Antibody Fv design against mouse lymphocyte antigen 6I

The target was mouse lymphocyte antigen 6I, a member of the Ly6 family. Its site comprised a helical segment bearing hydrophobic and charged side chains, the flanking loops and the face of the neighbouring strands.

Target sequence: ERAQGLECYQCYGVPFETSCPSFTCPYPDGFCVAQEEEFIANSQRKKVKSRSCHPFCPDEIEKKFILDPNTKMNISCCQEDLCNAAVPTGG

Starting Fv: VH: QVQLVQSGAEVKKPGSSVKVSCKASGGTSDNFVIHWVRQAPGQGLEWMGGILVKSGETDYNQRFKGRVTITADESTSTAYMELSSLRSEDTAVYYCARIEYISGLGTAIAYWGQGTLVTVSS VL: DIVMTQTPLSLSVTPGQPASISCRSSQSLLYPDGINYLHWYLQKPGQSPQLLIYFVSNRASGVPDRFSGSGSGTDFTLKISRVEAEDVGVYYCMQMVRLPFTFGQGTKLEIK

All structures were models of the complex, and all outcomes were predicted from them rather than measured. Binder residues are marked HC (heavy chain) or LC (light chain), and unmarked residues are the target's. Numbering is sequential along each chain.

At the start, HC Val33, HC Asp59, LC Leu99 and LC Phe101 surrounded Phe65. HC Glu57 and LC Arg98 formed salt bridges with Lys64 and Glu62, respectively, while CDR-L1 reached across to the strands. Each variant was made from and compared with the baseline, the best design up to that point.

1. HC A110V/LC P32F scored about level with the baseline and was not kept. LC Pro32 had rested against Val33 and His54; phenylalanine also reached Phe56, Pro58 and Ile75, but lost the backbone hydrogen bond to Ser52. Gains and losses may have cancelled. HC residue 110 made no lasting target contact in either form.

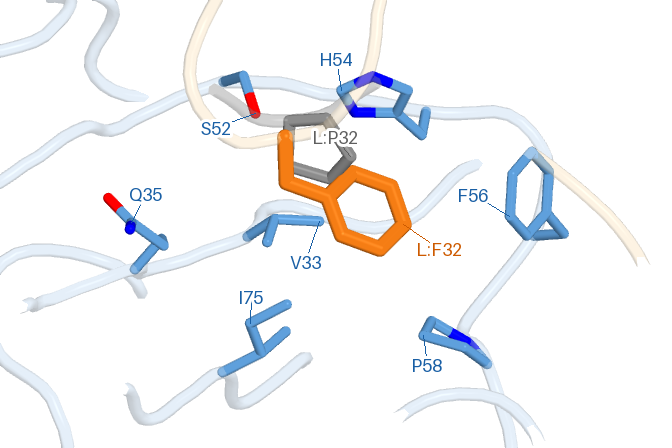
LC P32F, with the old side chain gray, the new one orange and target residues including Val33, His54 and Phe56 blue. Each close-up shows one of several predicted models, with close polar atoms joined by dashes; only those that persist from model to model count as bonds in the text.

2. HC L52V/LC I35K lowered predicted affinity. In CDR-H2, the shorter valine touched Phe65 instead of Lys64 and Pro69. LC Lys35 gained a salt bridge to Glu37, which lost its hydrogen bond from HC Ser103. The new charge pair apparently did not repay the losses.

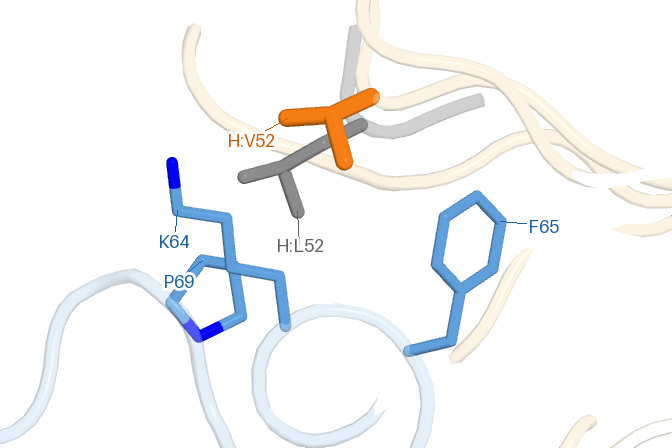
HC L52V beside Lys64, Phe65 and Pro69.

3. HC L52F/LC G34V scored far below the baseline. The binder could not be placed reliably, leaving no new contacts to interpret. HC Leu52 had lain against Lys64 and Pro69, and LC Gly34 had grazed Tyr12; either position may have lacked room for more bulk.

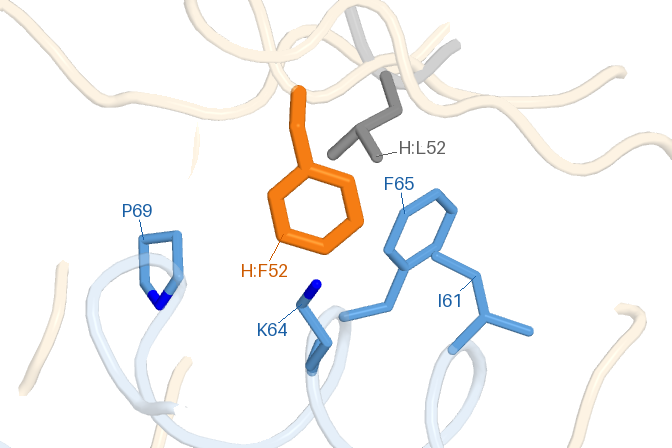
HC L52F with Ile61, Lys64, Phe65 and Pro69.

4. With LC D33N, predicted affinity was probably lower. Both side chains only brushed Tyr12, Gln35, Ser50 and Leu67, with asparagine also approaching Glu37. Removing the charge yielded no firm contact here, and hydrogen bonds from the HC to Glu37 and Pro69 disappeared.

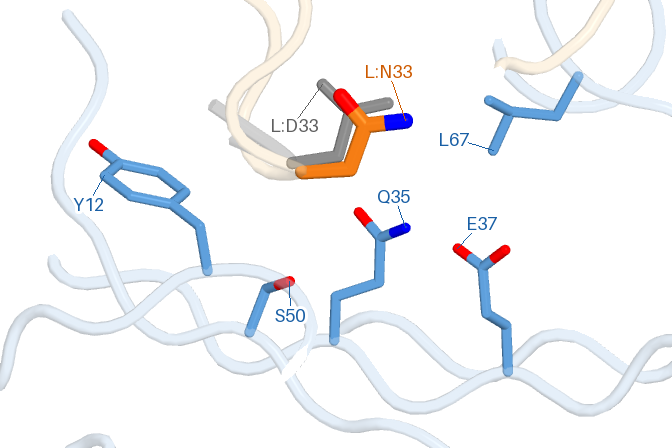
LC D33N near Tyr12, Gln35, Glu37, Ser50 and Leu67.

5. HC G50W/LC Y31F gave much lower predicted affinity, and the modelled complex was unreliable. HC Gly50 had sat just within reach of Phe65, so tryptophan may have crowded it. LC Tyr31 had contacted Pro58, Ile66 and Leu67, and the effect of removing its hydroxyl could not be separated.

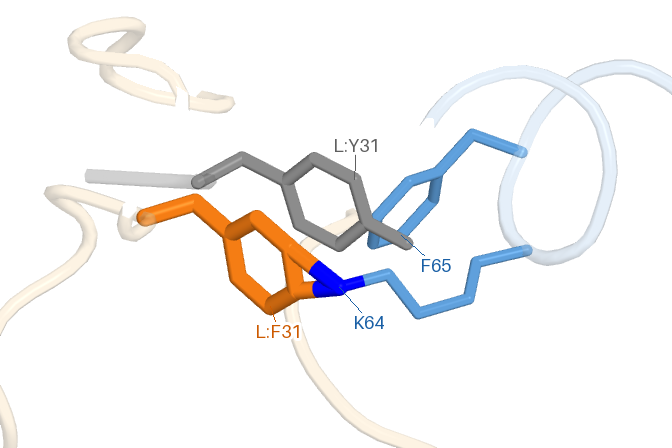
LC Y31F with Lys64 and Phe65, the old binder superimposed on the new pose.

6. LC P32F/Y37R scored slightly above the baseline and replaced it. LC Phe32 again extended over Phe56, Pro58 and Ile75, a hydrophobic patch suited to an aromatic ring. LC Arg37 retained the tyrosine's contact with Ile66 but not Leu67, and HC Thr107 gained a hydrogen bond to the Ile66 backbone. Since variant 1 had been neutral, the combination may have mattered.

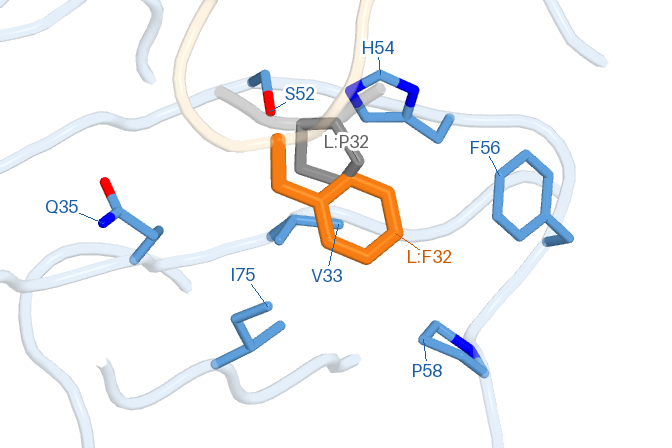
LC P32F among Val33, His54, Phe56, Pro58 and Ile75.

7. HC V33I/LC D33N raised predicted affinity, and both mutations were carried forward. HC Ile33 stayed against Phe65 with a larger hydrophobic side chain. LC residue 33, previously only loosely engaged, bonded through its backbone to Gln35, and LC Arg37 hydrogen-bonded to the Ile66 backbone. The contrast with variant 4 could reflect the isoleucine or the remodelled CDR-L1.

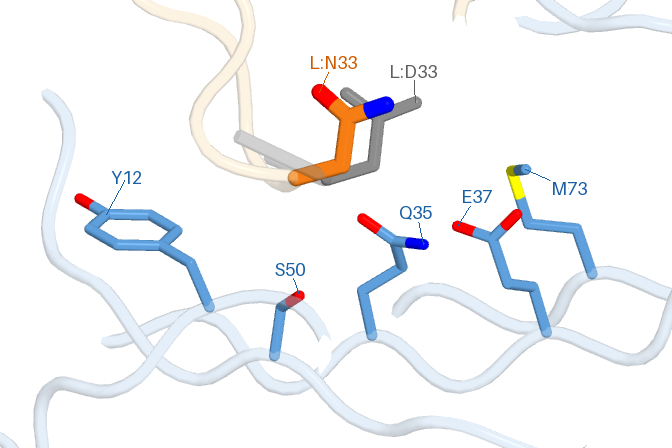
LC D33N with Tyr12, Gln35, Glu37, Ser50 and Met73.

8. HC K54L/LC N33D fell below the baseline. HC residue 54 had no stable target contact before or after. The restored aspartate leaned on Met73 and gave up the Gln35 hydrogen bond, while LC Arg37 lost its bond to Ile66, suggesting that the cost lay in the LC.

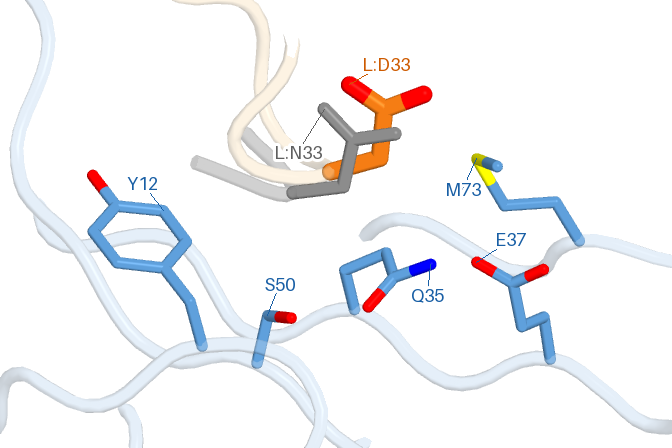
LC N33D near Gln35, Glu37 and Met73.

9. For LC F32P/N33D, predicted affinity was far lower. Proline recovered the Ser52 hydrogen bond but let go of Phe56, Pro58 and Ile75, and aspartate brought its negative charge near Glu37. Lost packing and repulsion plausibly added up.

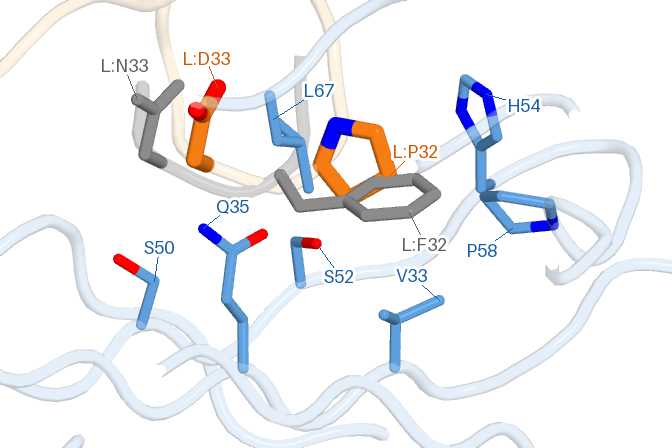
LC F32P/N33D with Val33, Gln35, Ser52, His54 and Pro58.

10. HC S55D/LC R98K scored below the baseline. Lysine preserved the charge and the Phe56 contact of LC Arg98, but not its salt bridge to Glu62, perhaps for lack of reach. HC Asp55 only skimmed Lys64, from a position that had been out of contact.

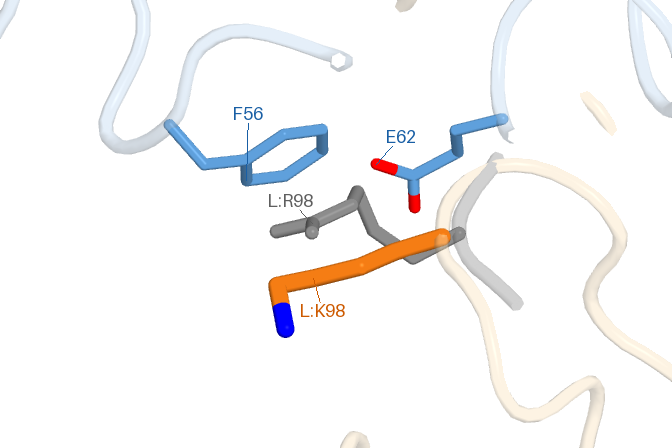
LC R98K beside Phe56 and Glu62.

11. HC L52I/LC N33D had lower predicted affinity. Isoleucine touched Lys64 and Phe65, as leucine had in this baseline. The clearer change was at LC Asp33, which lost the Gln35 bond and lay near Glu37, making repulsion a possible cause.

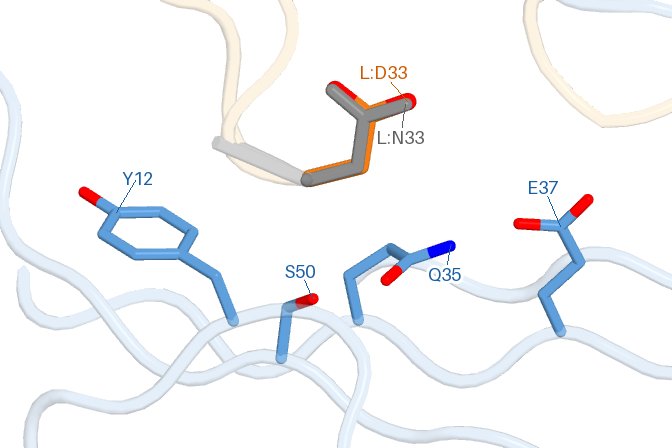
LC N33D with Tyr12, Gln35, Glu37 and Ser50.

12. LC N33D/V97L came out far below the baseline. The Gln35 bond from LC residue 33 vanished again. Leucine kept the valine's contact with Phe56, but LC Tyr31 and LC Phe32 both lost theirs, so the larger CDR-L3 side chain may have displaced its neighbours.

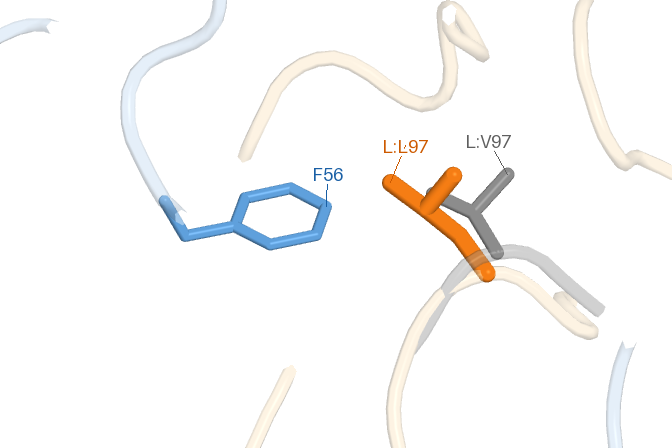
LC V97L beside Phe56.

13. HC G50M alone lowered predicted affinity. Methionine pressed against Phe65, which glycine had scarcely reached, but HC Leu52, HC Glu57 and HC Asp59 lost contacts with Lys64, Ile61 and Phe65, respectively. As suspected for tryptophan, filling this space seemed to disturb the fit of CDR-H2.

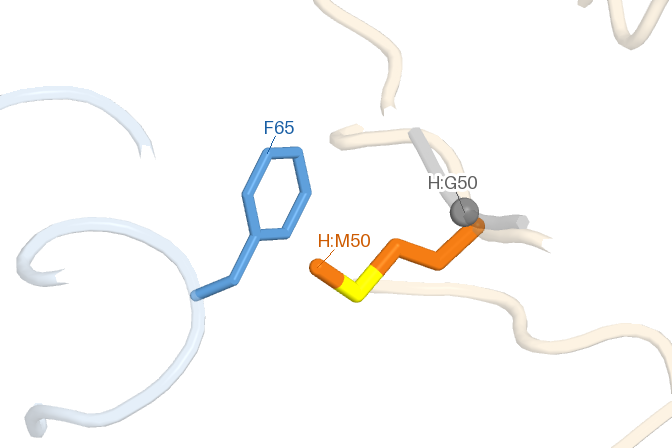
HC G50M beside Phe65.

14. LC L99W scored below the baseline. Tryptophan kept the leucine's contacts with Glu62 and Phe65 and added a hydrogen bond to Glu62. However, HC Asp59 left Phe65 and sat near the target's own Asp59, so accommodating the ring may have cost more than the bond supplied.

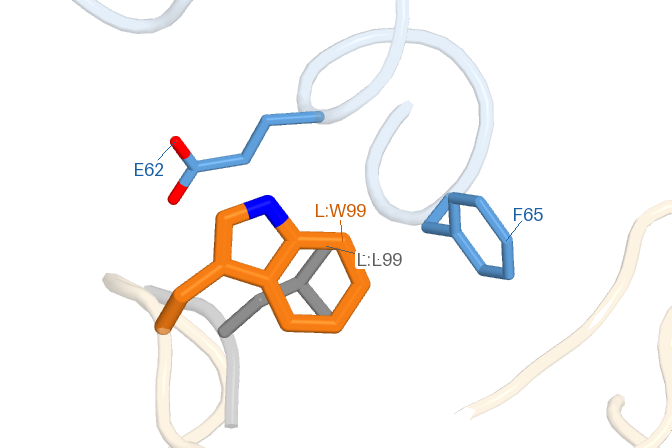
LC L99W with Glu62 and Phe65.

15. With LC I35K, predicted affinity was slightly higher, and the mutation was kept. Neither side chain held a target contact, and the salt bridge of variant 2 did not recur. LC Tyr31 regained Leu67, but the contacts otherwise left the gain unexplained.

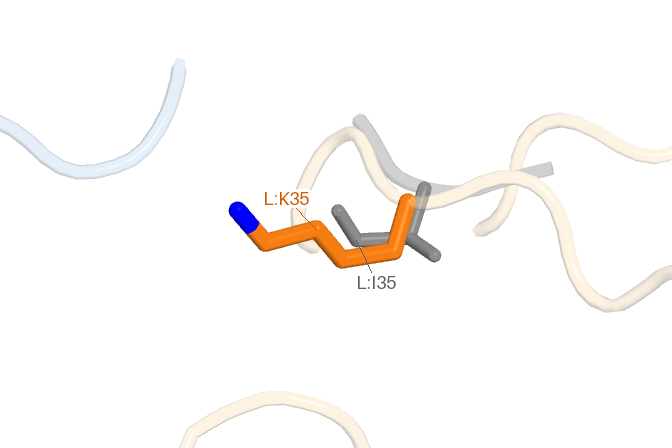
LC I35K, with no target residue near enough to draw.

16. LC Y31F/F101Y scored above the baseline and was adopted. LC Phe31 stayed on Ile66 and Leu67, suitable partners for a nonpolar ring, while leaving Phe56. LC residue 101 touched Ile66 in both forms. Farther away, HC Ser29 and HC Asn31 gained hydrogen bonds to Asn70. Neither mutation could be credited separately.

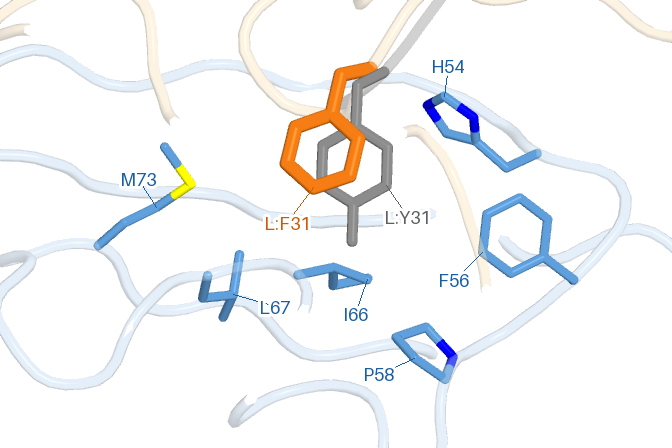
LC Y31F among His54, Phe56, Pro58, Ile66, Leu67 and Met73.

17. HC Y101N left predicted affinity essentially unchanged and was not retained. The CDR-H3 tyrosine had rested on Thr71, whereas asparagine hydrogen-bonded to Asp68, Thr71 and the Asn70 backbone. On this polar loop, such bonds may merely have replaced those to water.

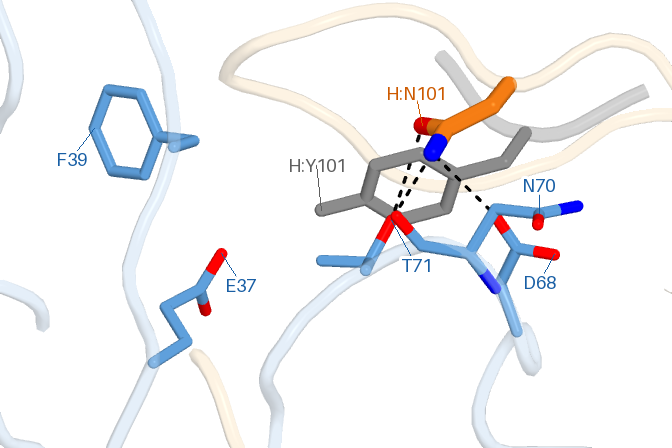
HC Y101N near Asp68, Asn70 and Thr71.

18. LC F31Y/F32P scored far below the baseline. The binder shifted: LC residue 31 moved from Ile66 and Leu67 to Ile75, proline failed to reach Phe56 and Ile75, and CDR-H1 lost its bonds to Asn70. The adjacent phenylalanines appeared to help set the orientation of the whole Fv.

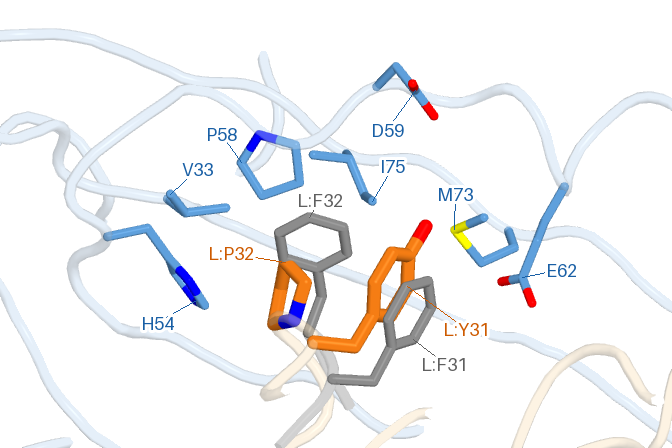
LC F31Y/F32P with Val33, His54, Pro58 and Ile75.

The best design was variant 16, whose predicted affinity was far higher than that of the start and whose interface was modelled with confidence. It carried HC V33I and LC Y31F/P32F/D33N/I35K/Y37R/F101Y.

Final Fv: VH: QVQLVQSGAEVKKPGSSVKVSCKASGGTSDNFIIHWVRQAPGQGLEWMGGILVKSGETDYNQRFKGRVTITADESTSTAYMELSSLRSEDTAVYYCARIEYISGLGTAIAYWGQGTLVTVSS VL: DIVMTQTPLSLSVTPGQPASISCRSSQSLLFFNGKNRLHWYLQKPGQSPQLLIYFVSNRASGVPDRFSGSGSGTDFTLKISRVEAEDVGVYYCMQMVRLPYTFGQGTKLEIK

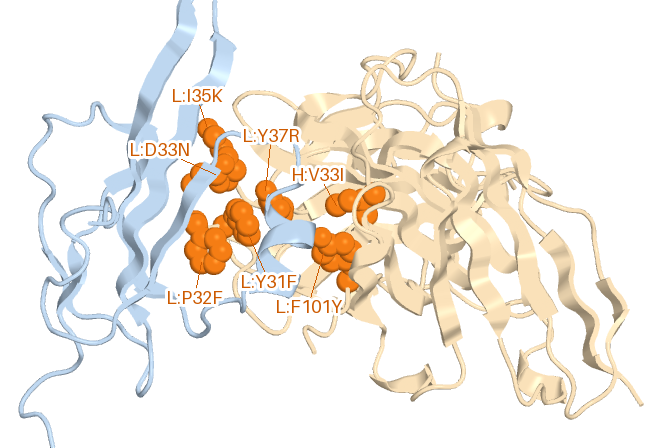
The final complex, with the target pale blue, the binder pale orange and side chains that differ from the start as orange spheres.

Overall, the predictions favored hydrophobic coverage of the helix and the patch beside it. An aromatic LC Phe32 spanned Val33, His54, Phe56, Pro58 and Ile75. The rings of LC Phe31 and LC Tyr101 met Ile66, while the medium-sized aliphatic HC Ile33, HC Leu52 and LC Leu99 enclosed Phe65. Around this core, the favored design paired LC Arg98 with Glu62, HC Glu57 with Lys64, LC Arg37 with the Ile66 backbone and small polar CDR-H1 residues with Asn70.

Once LC Phe32 and LC Arg37 were present, neutral asparagine appeared preferable to aspartate at LC position 33, near Glu37, although every such comparison included another mutation. The predictions disfavored bulk at HC Gly50 and tryptophan at LC position 99, even where direct contacts increased. On the weaker evidence of paired mutations, they also argued against replacing HC Leu52, enlarging LC Gly34 or LC Val97, exchanging LC Arg98 for lysine, and restoring proline at LC position 32.